# Nanobody substitutions against a Chloroflexota Nudix hydrolase domain-containing protein

Target sequence: MDILTLMEEIQATARTGLAFSSNEYDRQRYQHLLTLVTNHYADLLQLPENEVLRRFQAETGCITPKLGADAAIFNQAGQILLMERVDGSGWCLPCGWVEVNETPAEAALREAYEETGLIVEAVRLVGVYSRKAGYEYSPHSMTAIVHLCHVISGSLTLSHEGKALQYWALDAVPRWHARHELYARDAWACLQSGAKWQAVSQ

Starting nanobody, numbered sequentially rather than by an antibody scheme: QVQLQESGGGLVQAGGSLRLSCAASGYTSSINVMGWYRQAPGKEREFVAAIYRSGLTLYADSVKGRFTISRDNAKNTVYLQMNSLKPEDTAVYYCAASLPGSGSNRYWGQGTQVTVSS

Predicted complex (target, then binder):
């Protein structure tokens, strides 16, 4: 890991901690980490420390959509792999937030492994799906990036985030989480279209 | 066609280290991901680690923090650095390579024995 990658991970952790911590001692620890990172960035970038700190502080509570990644995985029977969420909101594709230093495709591959035990490859972009704040299960605006994936290896292993893992026929899913039915049906059309697929932009 | 050749296996005491190599030859430009799998006597083959063309790495929970997969693109070679070895790591280690869009079509090496004595 090079020094810039390390510094980016540390500052992202500190800013996340400042955004969500209510404990004054923990906030002081995160602020200290941010200050340390600021000093190093100022040296590396040849910028005044107060300018670097101002840039980091302006990005705490950042007002950009949260970026998610989803993996659509079909078996030979044309069924899609879904996870039943522990929160009772229904069945979803393997998914999660895109992390710092990670592309959306890499996030989809990682989340598929972490949530299902499957090693997959990204075959094609299904689409980019933006949602404004106020949706029933998320008060934040977000963008979901859905990839069609193929299984390379692995065995189904349920993570702590899920209640169950199962392949489903699309029309047999008892309850879909949020907009995941849209993602799944578009992923099916993507699979059927092959190289002719034009990614969804919403 | 792709051929995979493992090397670097052997006998090592618990707590020791070993570095496996997997050299790929043939039509290697189509390989999307390379990985290591292992099979202990009487057990099913299990995933150890993978590295994608993008540089993404994945590790089985049982080896996370102890094993490091890496790639030398100039040599078409993937390495598995195995540190803090335990007797439970004793297995035949196989290198595998996967092609884009093939799903289950993968090339396999012949395997290299790793034996960790207590």
């Amino acid at each position: 890991m090079d020094i810039l990658t390390l510094m980016e991970e540390i500052q992202a952790t500190a800013r996340t901690g400042l955004a969500f911590s209510s404990n004054e001692y923990d906030r002081q620890r995160y602020q200290h980490l941010l200050t340390l990172v600021t000093n190093h960035y100022a040296d590396l970038l040849q910028l005044p420390e107060n300018e670097v700190l101002r840039r980091f502080q302006a990005e705490t509570g950042c007002i950009t959509p949260k970026l998610g990644a989803d993996a659509a995985i079909f078996n030979q029977a044309g069924q899609i792999l879904l996870m039943e969420r522990v929160d009772g909101s229904g069945w979803c594709l393997p998914c999660g937030w895109v992390e710092v230093n990670e592309t959306p495709a890499e996030a989809a591959l990682r989340e598929a492994y972490e949530e299902t035990g499957l090693i997959v490859e990204a075959v094609r972009l299904v689409g980019v799906y933006s949602r404004k704040a106020g949706y029933e299960y998320s008060p934040h605006s977000m963008t979901a990036i859905v990839h069609l994936c193929h299984v390379i290896s692995g065995s189904l292993t349920l993570s702590h985030e899920g209640k169950a893992l199962q392949y489903w026929a699309l029309d047999a899913v008892p309850r879909w989480h949020a907009r995941h039915e849209l993602y799944a049906r578009d992923a099916w059309a993507c699979l059927q279209s092959g190289a002719k697929w034009q990614a969804v932009s919403q | 066609q792709v051929q995979l050749q493992e090397s670097g296996g052997g006998l090592v005491q618990a707590g020791g280290s070993l570095r496996l190599s997997c050299a790929a030859s043939g039509y290697t430009s189509s390989i999307n991901v390379m990985g290591w799998y292992r099979q202990a006597p009487g057990k099913e083959r299990e995933f150890v680690a993978a590295i994608y063309r993008s540089g993404l790495t994945l590790y089985a929970d049982s080896v996370k923090g102890r094993f490091t997969i890496s790639r030398d693109n100039a040599k078409n070679t993937v390495y598995l650095q195995m540190n803090s070895l335990k007797p439970e790591d004793t297995a035949v280690y196989y290198c595998a390579a996967s092609l884009p869009g093939s799903g289950s079509n993968r090339y396999w090496g012949q395997g290299t024995q790793v034996t960790v004595s207590s």

Every structure and change in binding described here is a prediction, not a measurement.

## Y52→D/L99→F/S104→D

What happens when the nanobody takes Y52→D in CDR2 and L99→F/S104→D in CDR3? Predicted affinity decreases sharply, and no reliable complex emerges. In the starting design, Y52 rests against target L109 and hydrogen-bonds to the backbone of target V120, whereas binder L99 and S104 only graze the surface. Losing the tyrosine is a plausible cause, though it is not isolated.

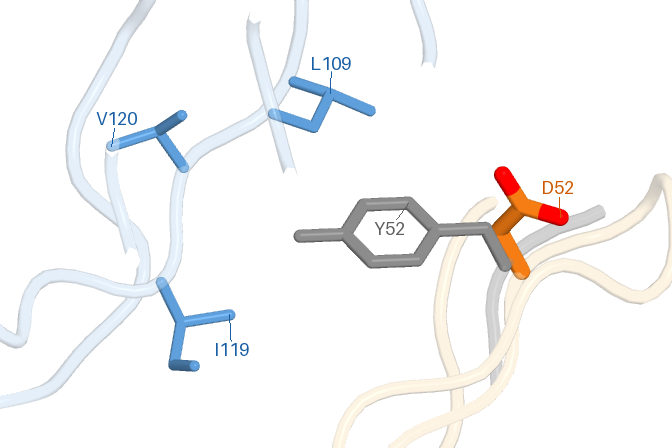
Y52→D overlaid on the earlier pose near target L109, I119 and V120, with the old side chain gray, the new one orange and target residues blue. In every panel, a dashed line is a polar contact in that particular model; only those that persist from model to model count as bonds in the text.

## V33→L/R106→L

How do two leucines fare, V33→L in CDR1 and R106→L in CDR3? The pair is predicted to be beneficial. Binder residue 33 keeps its contact with target I152, and binder L106 settles against that isoleucine, which the arginine only brushed. More hydrophobic burial may outweigh the packing lost between framework Y37 and target S153. Both substitutions enter the parent sequence, the best design so far.

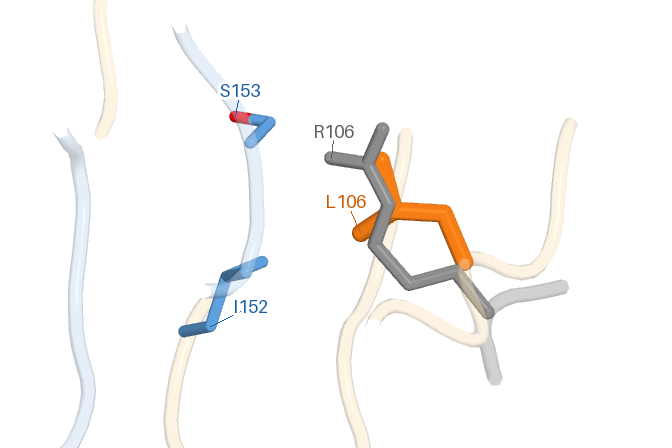
R106→L beside target I152 and S153.

## L33→G/Y59→L/S102→P

What follows from L33→G/Y59→L/S102→P, one substitution in each CDR? The variant ranks far worse and cannot be placed with confidence. Glycine removes the side chain that met target I152, a possible explanation. Binder Y59 bonded to target Y113 through its backbone, and S102 had no stable contact, but replacing either could alter loop shape.

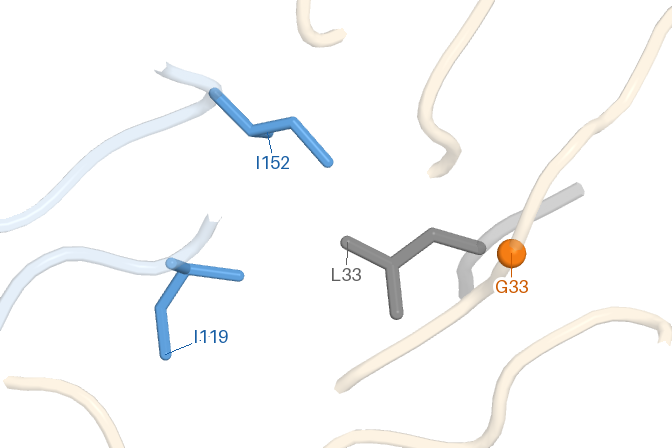
L33→G near target I119 and I152.

## S102→E

Does S102→E in CDR3 make a difference? Predicted affinity increases, and E102 is carried forward. Neither serine nor glutamate holds a steady contact with the target, so the contacts do not explain the gain.

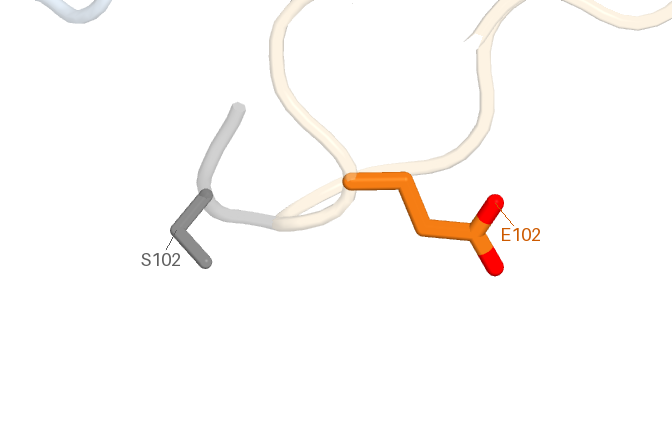
S102→E, with the old binder overlaid on the new pose and no target residue near enough to draw.

## S104→N

What about S104→N, further along the loop? It is predicted to be neutral. Serine skims target V151 and I152, while asparagine sits more fully against I152. The closer contact brings no clear advantage, and the parent sequence keeps its serine.

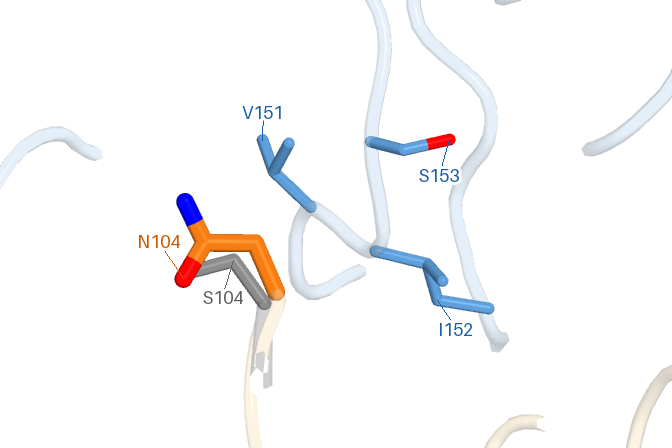
S104→N beside target V151, I152 and S153.

## S54→T/G101→Y

How does S54→T in CDR2 combine with G101→Y in CDR3? The variant ranks about level with the parent sequence and is not kept. Threonine retains a hydroxyl, preserving serine's hydrogen bond and packing with target E106. Binder Y101 keeps the backbone bond to target E121 and also reaches V123, with no net predicted gain for the pair.

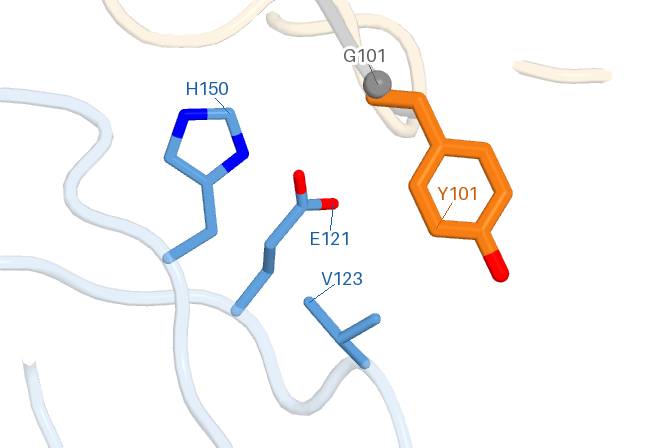
G101→Y near target E121, V123 and H150.

## L33→T/G101→F

And if L33→T accompanies G101→F? This is predicted to be strongly deleterious, leaving no dependable pose. The similar tyrosine ring was accommodated at binder position 101, so suspicion falls on threonine, which is shorter and more polar than the leucine facing target I152. Neither substitution is tested alone.

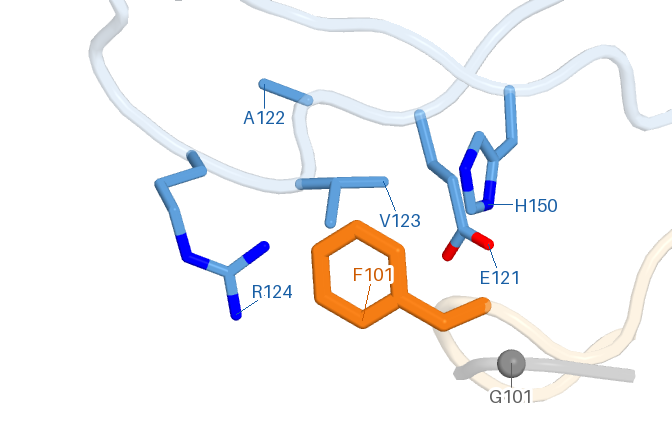
G101→F overlaid on the earlier pose, near target E121, V123 and H150.

## R53→V

Does removing a CDR2 charge with R53→V matter? Predicted affinity is essentially unchanged. Neither side chain engages the target consistently, which probably explains the tolerance. The arginine stays.

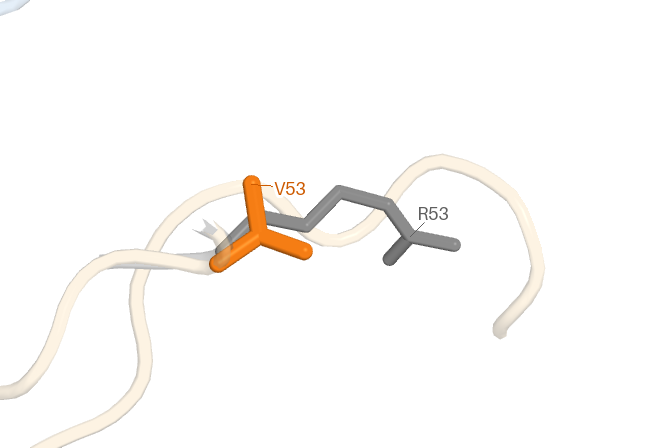
R53→V, with no target residue close enough to show.

## L56→A

What does L56→A do in the same loop? Predicted affinity decreases steeply. Leucine spans E106 and L109 on a target helix, but alanine reaches only E106. The backbone hydrogen bonds from binder Y59 to target Y113 and from binder G101 to target E121 also disappear. This single substitution suggests that leucine's nonpolar bulk helps seat the wider interface.

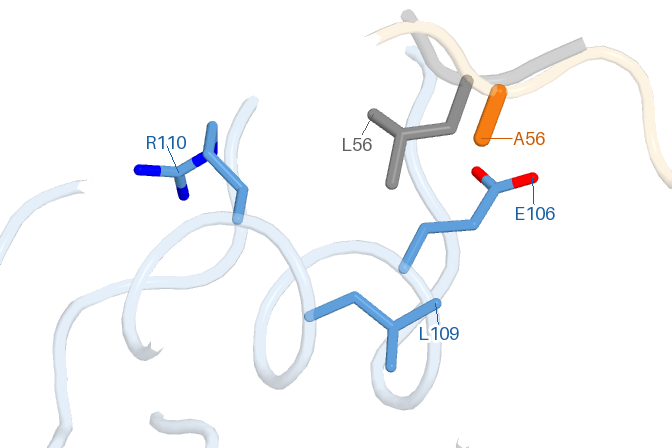
L56→A beside target E106, L109 and R110.

## Y52→N/S104→Y

What comes of exchanging one tyrosine and adding another, Y52→N/S104→Y? The design ranks much worse, with its placement uncertain. Asparagine can form hydrogen bonds but lacks the reach and ring that binder Y52 brings to target V120 and L109. A tyrosine at binder position 104 might also crowd target V151 and I152.

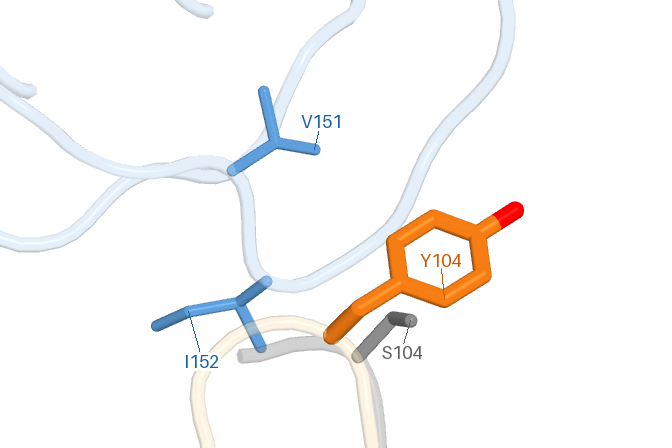
S104→Y overlaid on the earlier pose, beside target V151 and I152.

## L33→F/L58→M

How does the design respond to L33→F in CDR1 with L58→M in CDR2? It ranks worse. Binder F33 adds target I119 to its I152 contact. Binder M58 keeps target Y113 but trades I119 for L109 and R110, and binder Y59 loses its backbone bond to Y113. The new side chains touch more residues, yet may shift CDR2 out of position.

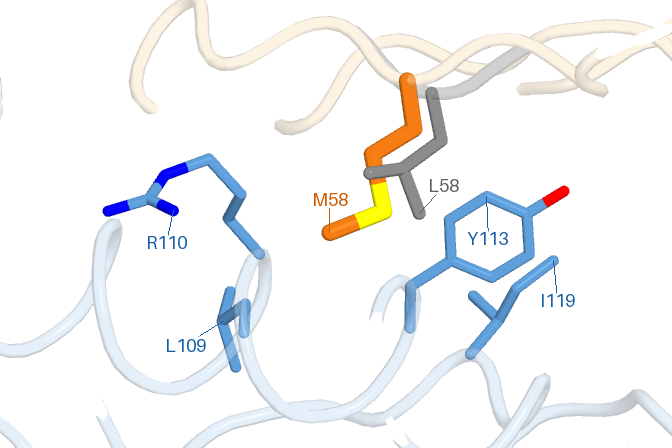
L58→M among target L109, R110, Y113 and I119.

## P100→W

What is the effect of P100→W in CDR3? The substitution is predicted to be neutral and is left behind. Proline hardly meets target E121, while tryptophan lies against it. Covering a charged residue with a large ring may offer little hydrophobic reward.

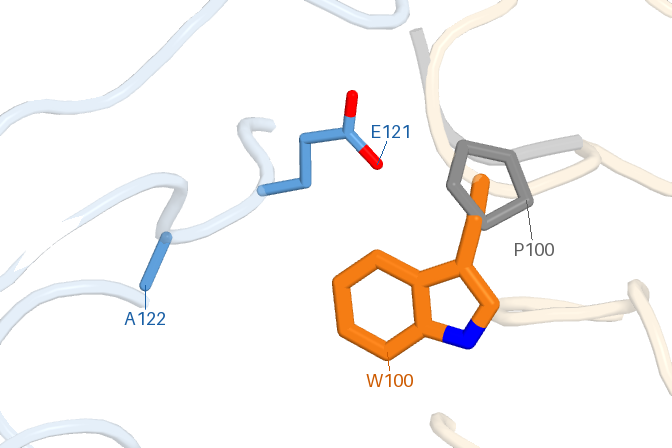
P100→W near target E121 and A122.

## Y52→K/S54→N/L106→I

Where does Y52→K/S54→N/L106→I lead? Predicted affinity decreases greatly, and no trustworthy pose remains. Lysine cannot reproduce the aromatic face of binder Y52 against target L109, and asparagine may disturb the bond from binder S54 to target E106. Binder L106 contacts target I152 only lightly in this parent sequence, making its replacement a less likely cause.

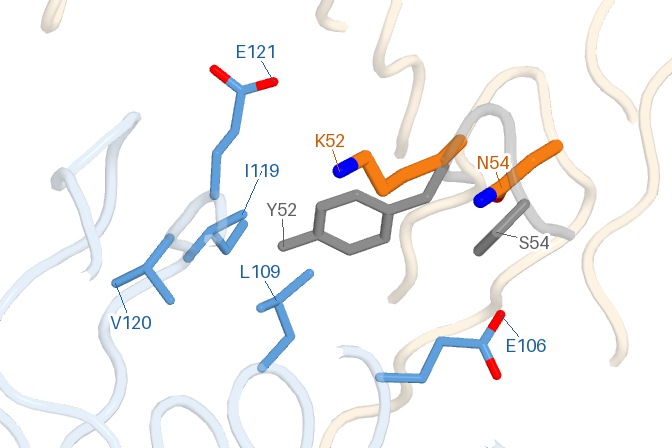
Y52→K/S54→N near target E106, L109, V120 and E121.

## Y52→R/P100→L/G103→L

How does Y52→R perform alongside P100→L/G103→L? The combination is predicted to be highly deleterious, and its binding mode is unresolved. Binder P100 and G103 made only glancing contacts, though both can shape a loop. Arginine puts a charge where the tyrosine ring met hydrophobic target L109, probably a poor match.

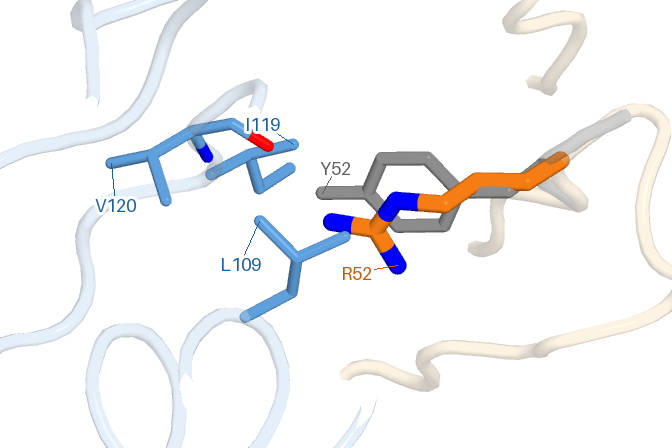
Y52→R overlaid on the earlier pose, near target L109, I119 and V120.

## Y52→R/Y59→D/G101→I

What if Y52→R comes with Y59→D/G101→I instead? This too ranks far worse, without a credible pose. Binder residues 59 and 101 bonded to target Y113 and E121 through their backbones, which new side chains could displace. Still, every variant lacking Y52 loses a reliable pose, pointing to that tyrosine even though it never changes alone.

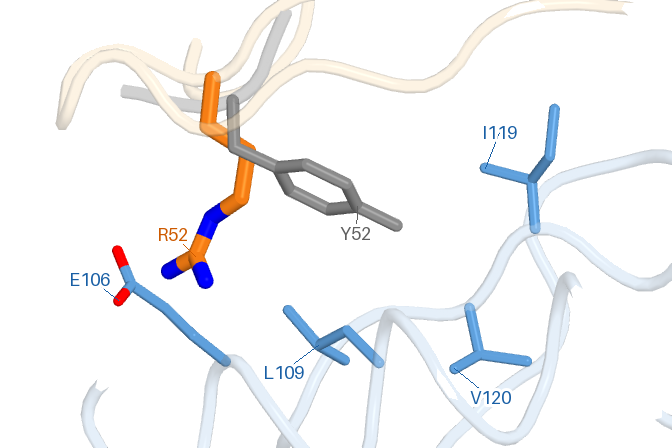
Y52→R overlaid on the earlier pose, with target E106, L109, I119 and V120.

## S29→D/G103→E/S104→N

What results from S29→D in CDR1 with G103→E/S104→N in CDR3? Predicted affinity increases, and all three join the parent sequence. Binder residue 29 has no steady contact before or after. Binder residues 103 and 104 previously grazed target V151 and I152; now E103 lies against target H150 and N104 forms a backbone-to-backbone hydrogen bond with V151. Since S104→N alone was neutral, its new neighbour may help align the loop with this strand, but the credit cannot be divided.

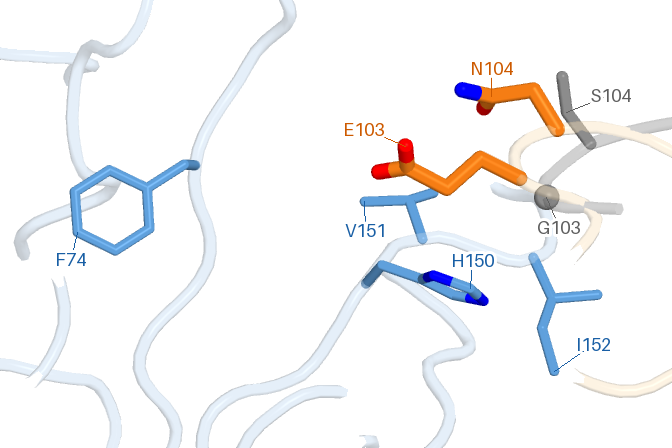
G103→E/S104→N beside target F74, H150, V151 and I152.

## L33→V/E103→G/N104→G

What happens with the smaller residues of L33→V/E103→G/N104→G? The variant ranks much worse and is dropped. Binder V33 still meets target I152, but the glycines lose the H150 contact and V151 backbone bond, merely brushing the target around E121 and V151. Adjacent glycines may leave the loop too flexible, and the shorter valine could also contribute.

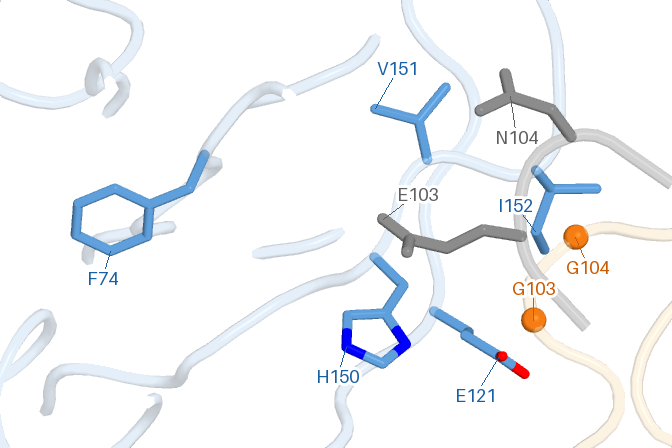
E103→G/N104→G near target E121, H150, V151 and I152.

## What the predictions favor

The best design carries S29→D/V33→L/S102→E/G103→E/S104→N/R106→L and ranks far better than the start, with a confidently modelled interface.

Final sequence: QVQLQESGGGLVQAGGSLRLSCAASGYTDSINLMGWYRQAPGKEREFVAAIYRSGLTLYADSVKGRFTISRDNAKNTVYLQMNSLKPEDTAVYYCAASLPGEENNLYWGQGTQVTVSS

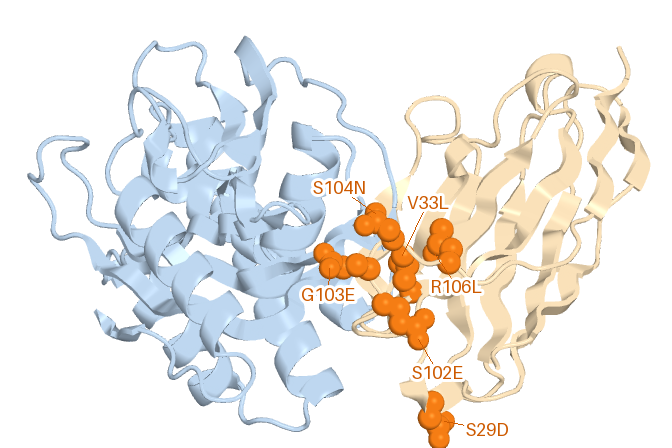
The final complex, with the target pale blue, the binder pale orange and side chains that differ from the start as orange spheres.

Around the target's helical patch, the predictions favor keeping CDR2 intact: aromatic Y52 for target L109 and the V120 backbone, a small hydroxyl at binder position 54 for target E106, and leucine at 56 for E106 and L109. Binder L58 and framework F47 cover target Y113 and I119.

Along the target's strands, they favor binder leucines at 33 and 106 around I152, and E103 with N104 against H150 and V151. Binder N32 and Y37 supply hydrogen bonds to target E121 and S153, while the backbones of binder residues 59 and 101 hold target Y113 and E121. E102 is favored without an evident contact.

The clearest thing to avoid is trimming binder L56 to alanine. Combined substitutions also argue against replacing Y52, making position 33 tiny or polar, and putting glycines at both 103 and 104. Aromatic bulk at 100 or 101 adds contact without a predicted gain.